Let us begin with a tyrosine. It sat on a helix of our target, a DJ-1/PfpI domain-containing protein from the Cyanobacteriota/Melainabacteria group, and a 79-residue minibinder was modelled with side chains gathered around its ring. All the structures and binding effects you will hear about were computed, not measured, and may be mistaken.

Here is the target sequence: MELSGKKVLIFAGPDFEDRELFYPLYRFLEAGATVKVAGLGEKTYKGKYGLPIEVDGVCADFVKDSWDAVVVPGGWAPDKIRANNDALEIVRKTLKNGNVVASICHGGWVLASADVVKGKTVTSYENIKHDLIHAGATWVDREVVVDQGIVTSRKPSDLPAFCRETIKLLQKSKVAV

And here is the starting binder: GDDDDEDEEEYKKNMREVLDELQDEDEDYDQDNVLYKIQEKIEPYLTPSQMAKIFEYFAVDPEGDPDEIIEDVKKELGV

Structure prediction before any mutation:
Amino acid sequence: MELSGKKVLIFAGPDFEDRELFYPLYRFLEAGATVKVAGLGEKTYKGKYGLPIEVDGVCADFVKDSWDAVVVPGGWAPDKIRANNDALEIVRKTLKNGNVVASICHGGWVLASADVVKGKTVTSYENIKHDLIHAGATWVDREVVVDQGIVTSRKPSDLPAFCRETIKLLQKSKVAV
Amino acid sequence: GDDDDEDEEEYKKNMREVLDELQDEDEDYDQDNVLYKIQEKIEPYLTPSQMAKIFEYFAVDPEGDPDEIIEDVKKELGV
């Protein structure tokens, strides 16, 4: 399978964008990855549109592990995720190890707070572009952007490209940092 | 075996009934309510590949007619 032996962590929090969490979850499971969902203290969250996710633990449970990819879905959950120091450390550590961080929609807020976008080209939900620019990124309006181990996309309709490019990076082993 | 064949047809019948009910509702409903019902009622019968494809139908056509997307789901699932 495309991602056999790969470990993927997906962040969850209140009011996550339902499609942006569940499409990557199912897609990476289909590809044979081990997928875990990290929350912020609750056992279950509801998405913006009501779909429930039961998490596998809190970010502190996963921060000492190595992840081949970390995925940040959008919605409103990134506003809470960006305040969690373990979530930010997971993002930083994953990139420092040469691995993948993938962010869609408002997920870019987490990347800005982790301070990992300086000098990189990214995309996001349009309304947060200035947050990313002020964090030192070059922002472009594209379906998917891949730069230096970071995969970014804008909205649910970008999800096929988002997951395709993330899988391509995962198949190439670690990205040298 | 014969019991496995009957169990598969029962699963397909259950899935068809859920999908038909969503199409037969008289009130306005949106794609998210449809996704909720599919995940709640049908996911136990599906592979991750099938669920990914279903979420893809809704993700790439956010303004699409839920009834037409449900027909795509029925076709994907063979129901």

That tyrosine was the target's Y26. Nearby on the target lay R19, F22 and Y23, a stretch from Y49 to P52, and a helical patch from P156 to P160. The binder faced them with its second and third helices. In each round, a script made one or more mutations in the current lead, which at first was the starting design.

Round one tried A59G. The binder's A59, in helix 3, rested against target P156 and shared a backbone hydrogen bond with S157. Introducing A59G sharply lowered the predicted affinity. No reliable binding arrangement emerged, so there were no new contacts to inspect. Glycine removes the methyl group and loosens a helix, and either effect may have unsettled this close approach.

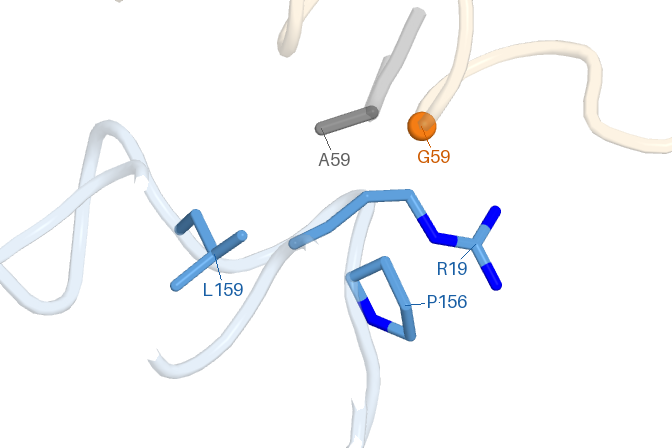
A59G beside target R19, P156 and L159, with the old side chain in gray, the new one in orange and target residues in blue. Throughout, dashed lines are the polar contacts of just the one model drawn; a bond that most other predictions lack is treated as absent in the text.

Round two put a ring at the same spot by P156, with A59F. This variant was expected to bind far less tightly than the current lead, and its placement on the target was uncertain. Where two backbones come close enough to hydrogen bond, there is probably little room for phenylalanine.

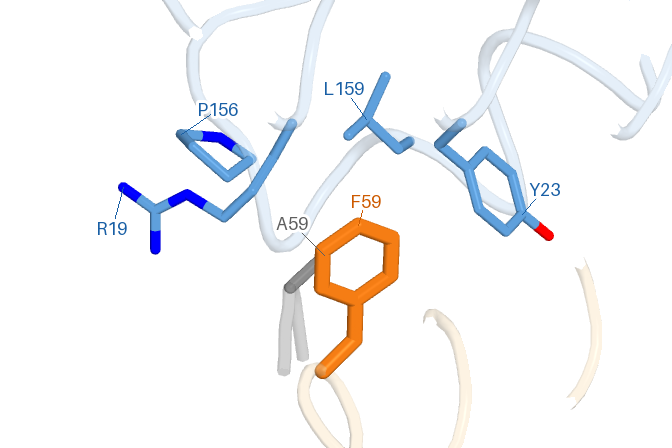
A59F with target R19, Y23, P156 and L159.

Round three moved to helix 2 with L35P, replacing a leucine that lay against target R19. Following this mutation, predicted binding was greatly reduced, and no dependable complex was found. Proline lacks the backbone NH that a helix needs, so it may have distorted helix 2 as well as removing the leucine's contact.

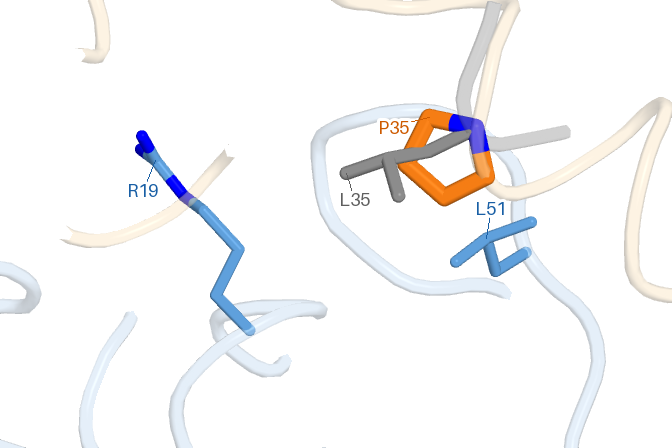
L35P with target R19 and L51.

Round four combined P48F+A59L. In helix 3 of the binder, P48 touched target L29 and E30, while A59 met P156 and S157. Introducing the pair cut the computed affinity severely and left the binding geometry unresolved. Crowding at position 59 would fit round two, but we cannot separate the effects of the two mutations.

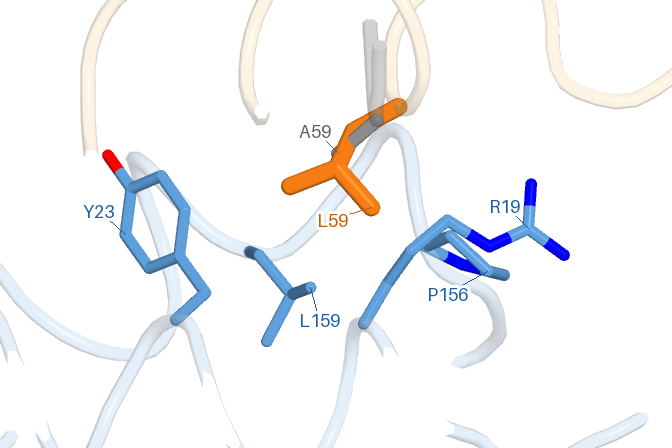
A59L with target R19, Y23, P156 and L159.

Round five tested A52I, at a helix 3 alanine that sat against target Y26. The variant was predicted to bind much more weakly than the current lead. It could not be placed with confidence, perhaps because isoleucine was more than the gap between the helices could hold.

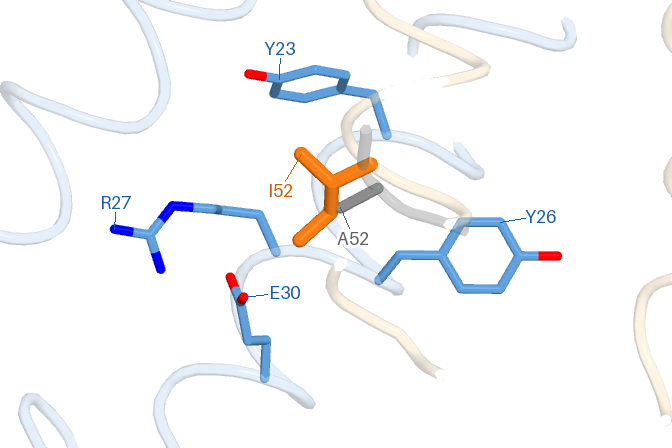
A52I with target Y23, Y26, R27 and E30.

Round six enlarged two neighbors in helix 2 with L35Y+Y36W. The leucine had touched target R19, and the tyrosine had covered G50, L51 and P52. Following these mutations, modelled binding fell steeply, with no trustworthy arrangement to examine. The added bulk may have disrupted the fit, though either residue could have been responsible.

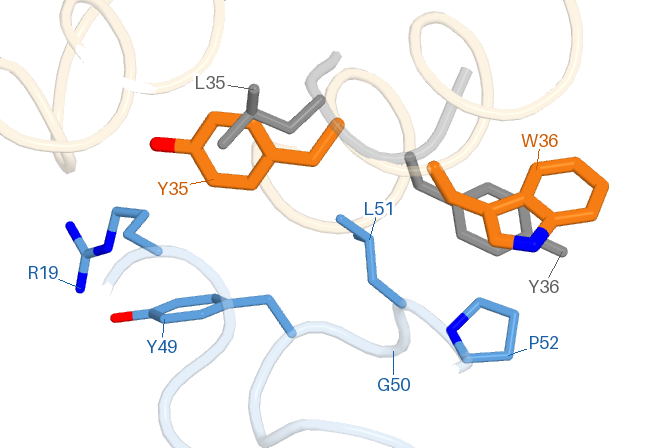
L35Y+Y36W with target R19, Y49, G50, L51 and P52.

Round seven offered a flexible, polar side chain, A59Q, in place of the alanine by target P156 and S157. Introducing it lowered the predicted affinity drastically, again without a settled complex. With glycine, phenylalanine and glutamine each faring badly alone, I would infer that this spot needed something small that also supported the helix.

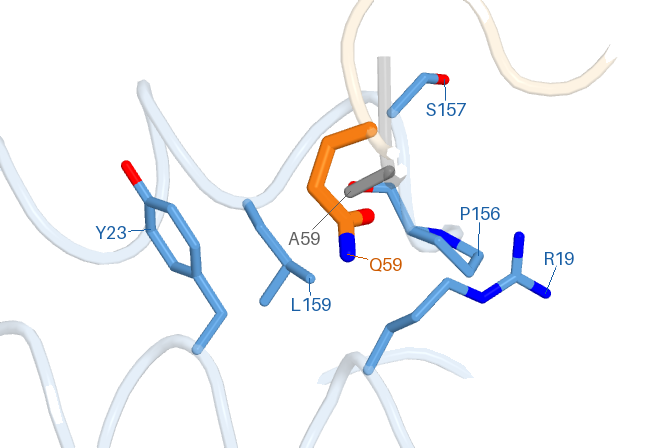
A59Q with target R19, Y23, P156, S157 and L159.

Round eight was E43D. This helix 2 glutamate both hydrogen bonded to target Y26 and leaned against it. The variant was expected to bind less tightly than the current lead. Aspartate kept the hydrogen bond but lost the packing, plausibly because it is one methylene shorter.

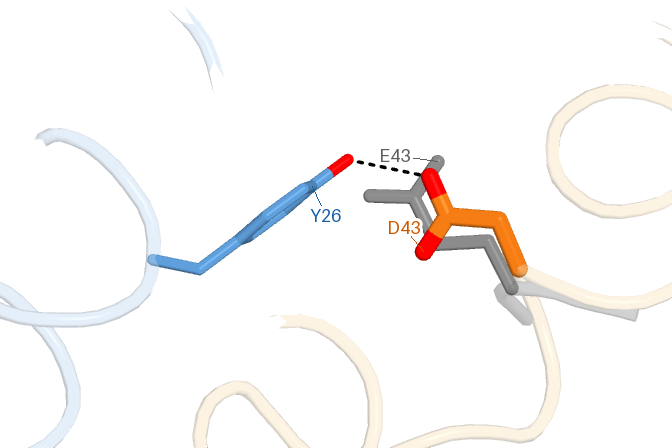
E43D with target Y26.

Round nine paired Y36F+V60I. The binder's Y36 lay over target G50, L51 and P52, and V60, in helix 3, touched P160. Following these mutations, predicted binding was reduced. F36 still met G50 and L51 but no longer P52, while I60 stayed against P160. The missing hydroxyl or the larger residue at 60 might explain the decline, but neither was tested alone.

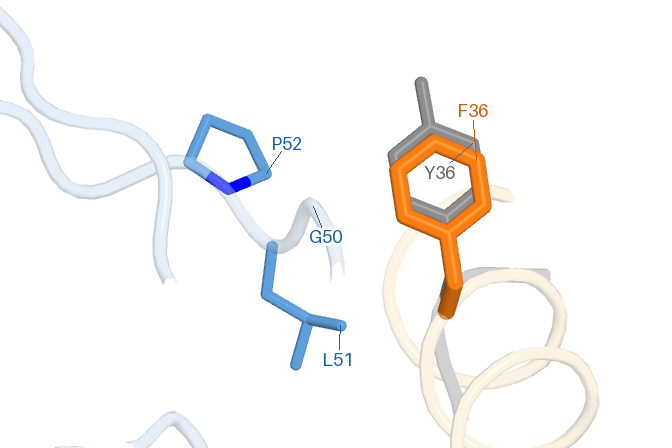
Y36F with target G50, L51 and P52.

Round ten tried D32E. The helix 2 aspartate formed a salt bridge with target R19 and touched Y49. Introducing D32E raised the predicted affinity, and this variant became the current lead. E32 had the same partners, so the contacts alone did not explain the gain. Its longer reach may have eased the salt bridge geometry, and glutamate also tends to suit a helix better than aspartate.

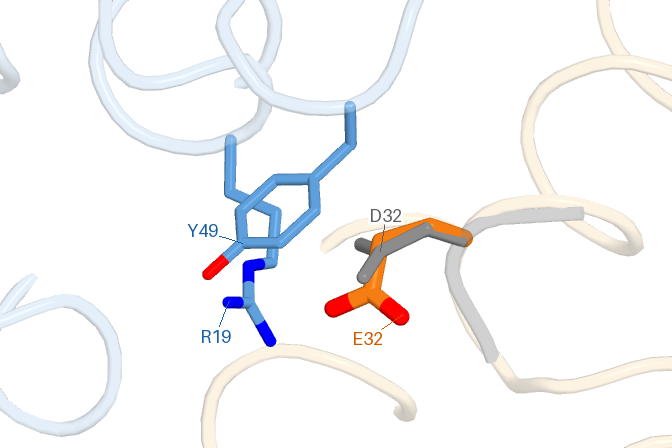
D32E with target R19 and Y49.

Round eleven applied E32L+A59Y to that lead, replacing the glutamate that met target R19 and Y49 and the alanine by P156 and S157. The variant was predicted to bind far less tightly, and no convincing complex appeared. Leucine cannot form a salt bridge, and tyrosine probably crowded position 59. Either could have been enough, and the lead kept E32 and A59.

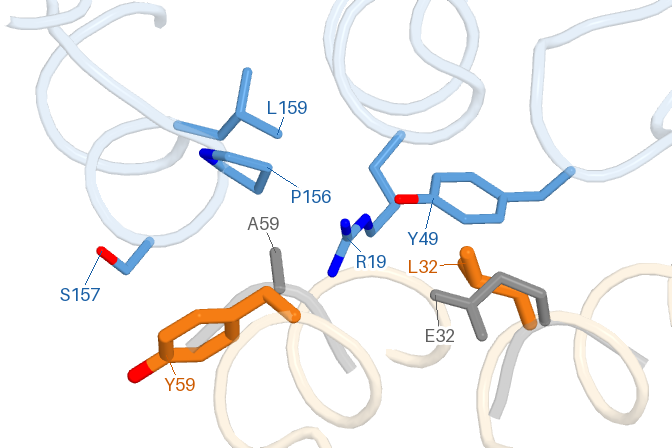
E32L+A59Y with target R19, Y49, P156, S157 and L159.

Round twelve brought Q39M+P48I. The binder's Q39, in helix 2, touched target F22 and L51 and hydrogen bonded to Y26, while P48 met L29 and E30. Following these mutations, computed binding was enhanced, and both joined E32 in the current lead. M39 retained only the L51 contact, while I48 kept L29 and E30 and also reached Y26. Notice that the binder's E43 lost its hydrogen bond and packing with Y26 too. Nonpolar contact may have more than repaid the lost hydrogen bonds, although the credit belongs to the pair.

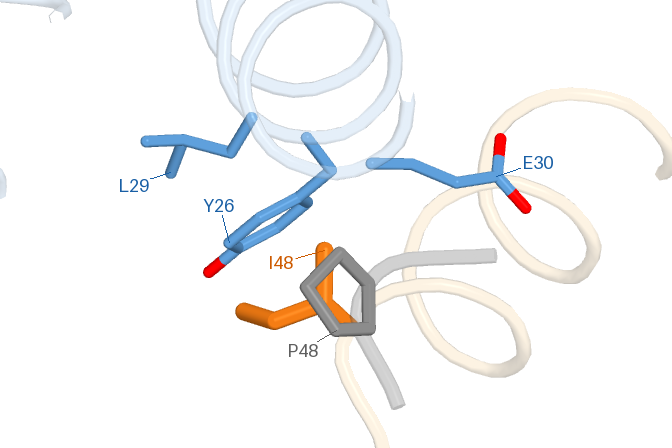
P48I with target Y26, L29 and E30.

Round thirteen tested E56G. This helix 3 glutamate hydrogen bonded to target Y23 and lay against both Y23 and P160. Introducing glycine lowered the predicted affinity, so E56 stayed. G56 only grazed Y23, and the likely cost was the lost side-chain contacts, perhaps together with a more flexible helix.

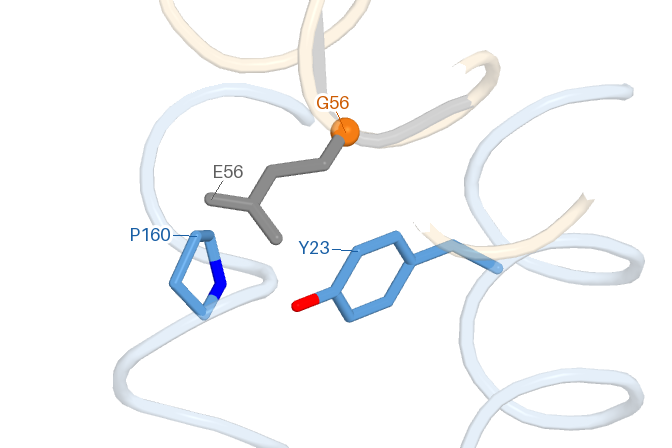
E56G with target Y23 and P160.

Round fourteen returned to the alanine against target Y26 with A52V. The variant was expected to bind about as well as the current lead, which kept A52. Valine touched Y23, R27 and E30 as well as Y26, but the binder's S49 lost its packing against E30, so gains and losses may have cancelled. Recall that the larger isoleucine had fared far worse. That suggests limited room here, though it was tried in an earlier design.

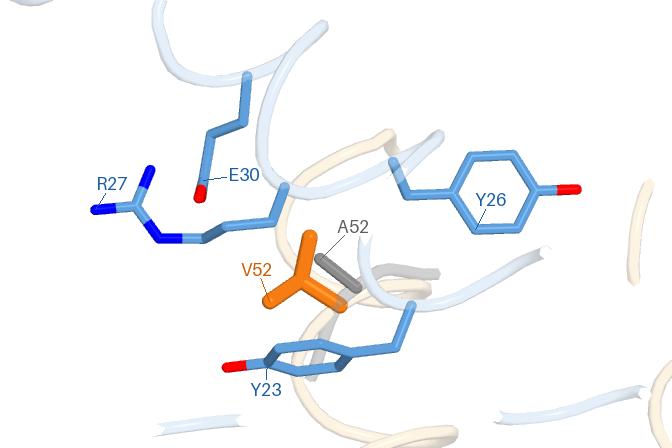
A52V with target Y23, Y26, R27 and E30.

Round fifteen was K74A, at a helix 4 lysine with no persistent target contact. Following this mutation, predicted binding was reduced, and the lead was unchanged. Alanine made no lasting contact either, yet the salt bridge between binder E32 and target R19 disappeared. An indirect effect on the binder's fold or charge is possible, but the contacts did not reveal the connection.

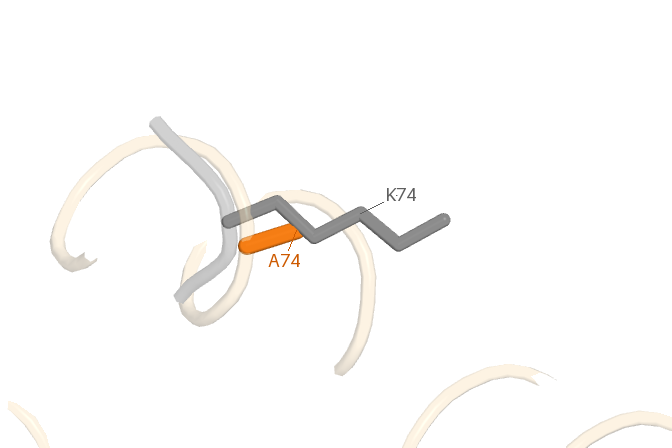
K74A, with no target residue near enough to be drawn.

The best design overall therefore carried D32E+Q39M+P48I. It was predicted to bind far better than the starting design, with a confidently modelled interface.

Here is its sequence: GDDDDEDEEEYKKNMREVLDELQDEDEDYDQENVLYKIMEKIEPYLTISQMAKIFEYFAVDPEGDPDEIIEDVKKELGV

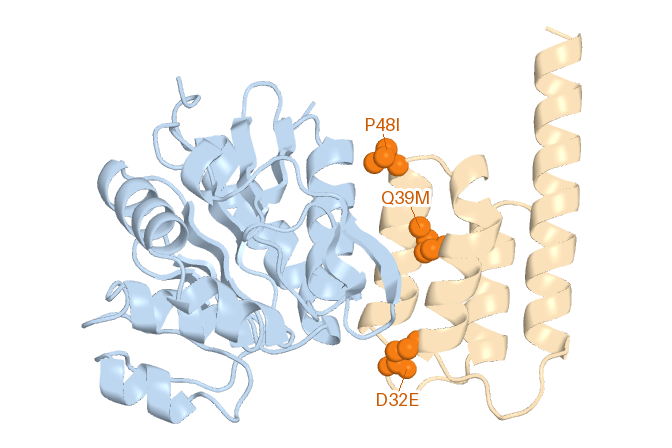
The whole final complex, with the target in pale blue, the binder in pale orange and side chains that differ from the start as orange spheres.

So what did this target want from a binder? The predictions favored a largely nonpolar cover for target Y26, supplied by binder I48, M51, A52 and F55, with I48 arriving together with M39 against target L51. The ring of F55 also spanned target R19, F22, Y23 and L51, although neither it nor M51 was varied. At target R19, the predictions favored an acidic partner at binder position 32, glutamate over aspartate, alongside L35 and a backbone hydrogen bond from F58. Binder Y36 covered target G50 and L51, and V60 met P160. Polar contacts completed the site, with binder E56 hydrogen bonding to target Y23 and S49 to E30.

The predictions also favored restraint where the chains came closest: alanine at binder position 59, against target P156 and S157, and alanine or valine at 52. They argued against proline at 35, glycine at 56 or 59, larger side chains at 59, isoleucine at 52, and enlarging 35 and 36 together. And they favored keeping the binder's K74, a reminder that a residue with no steady hold on the target may still matter.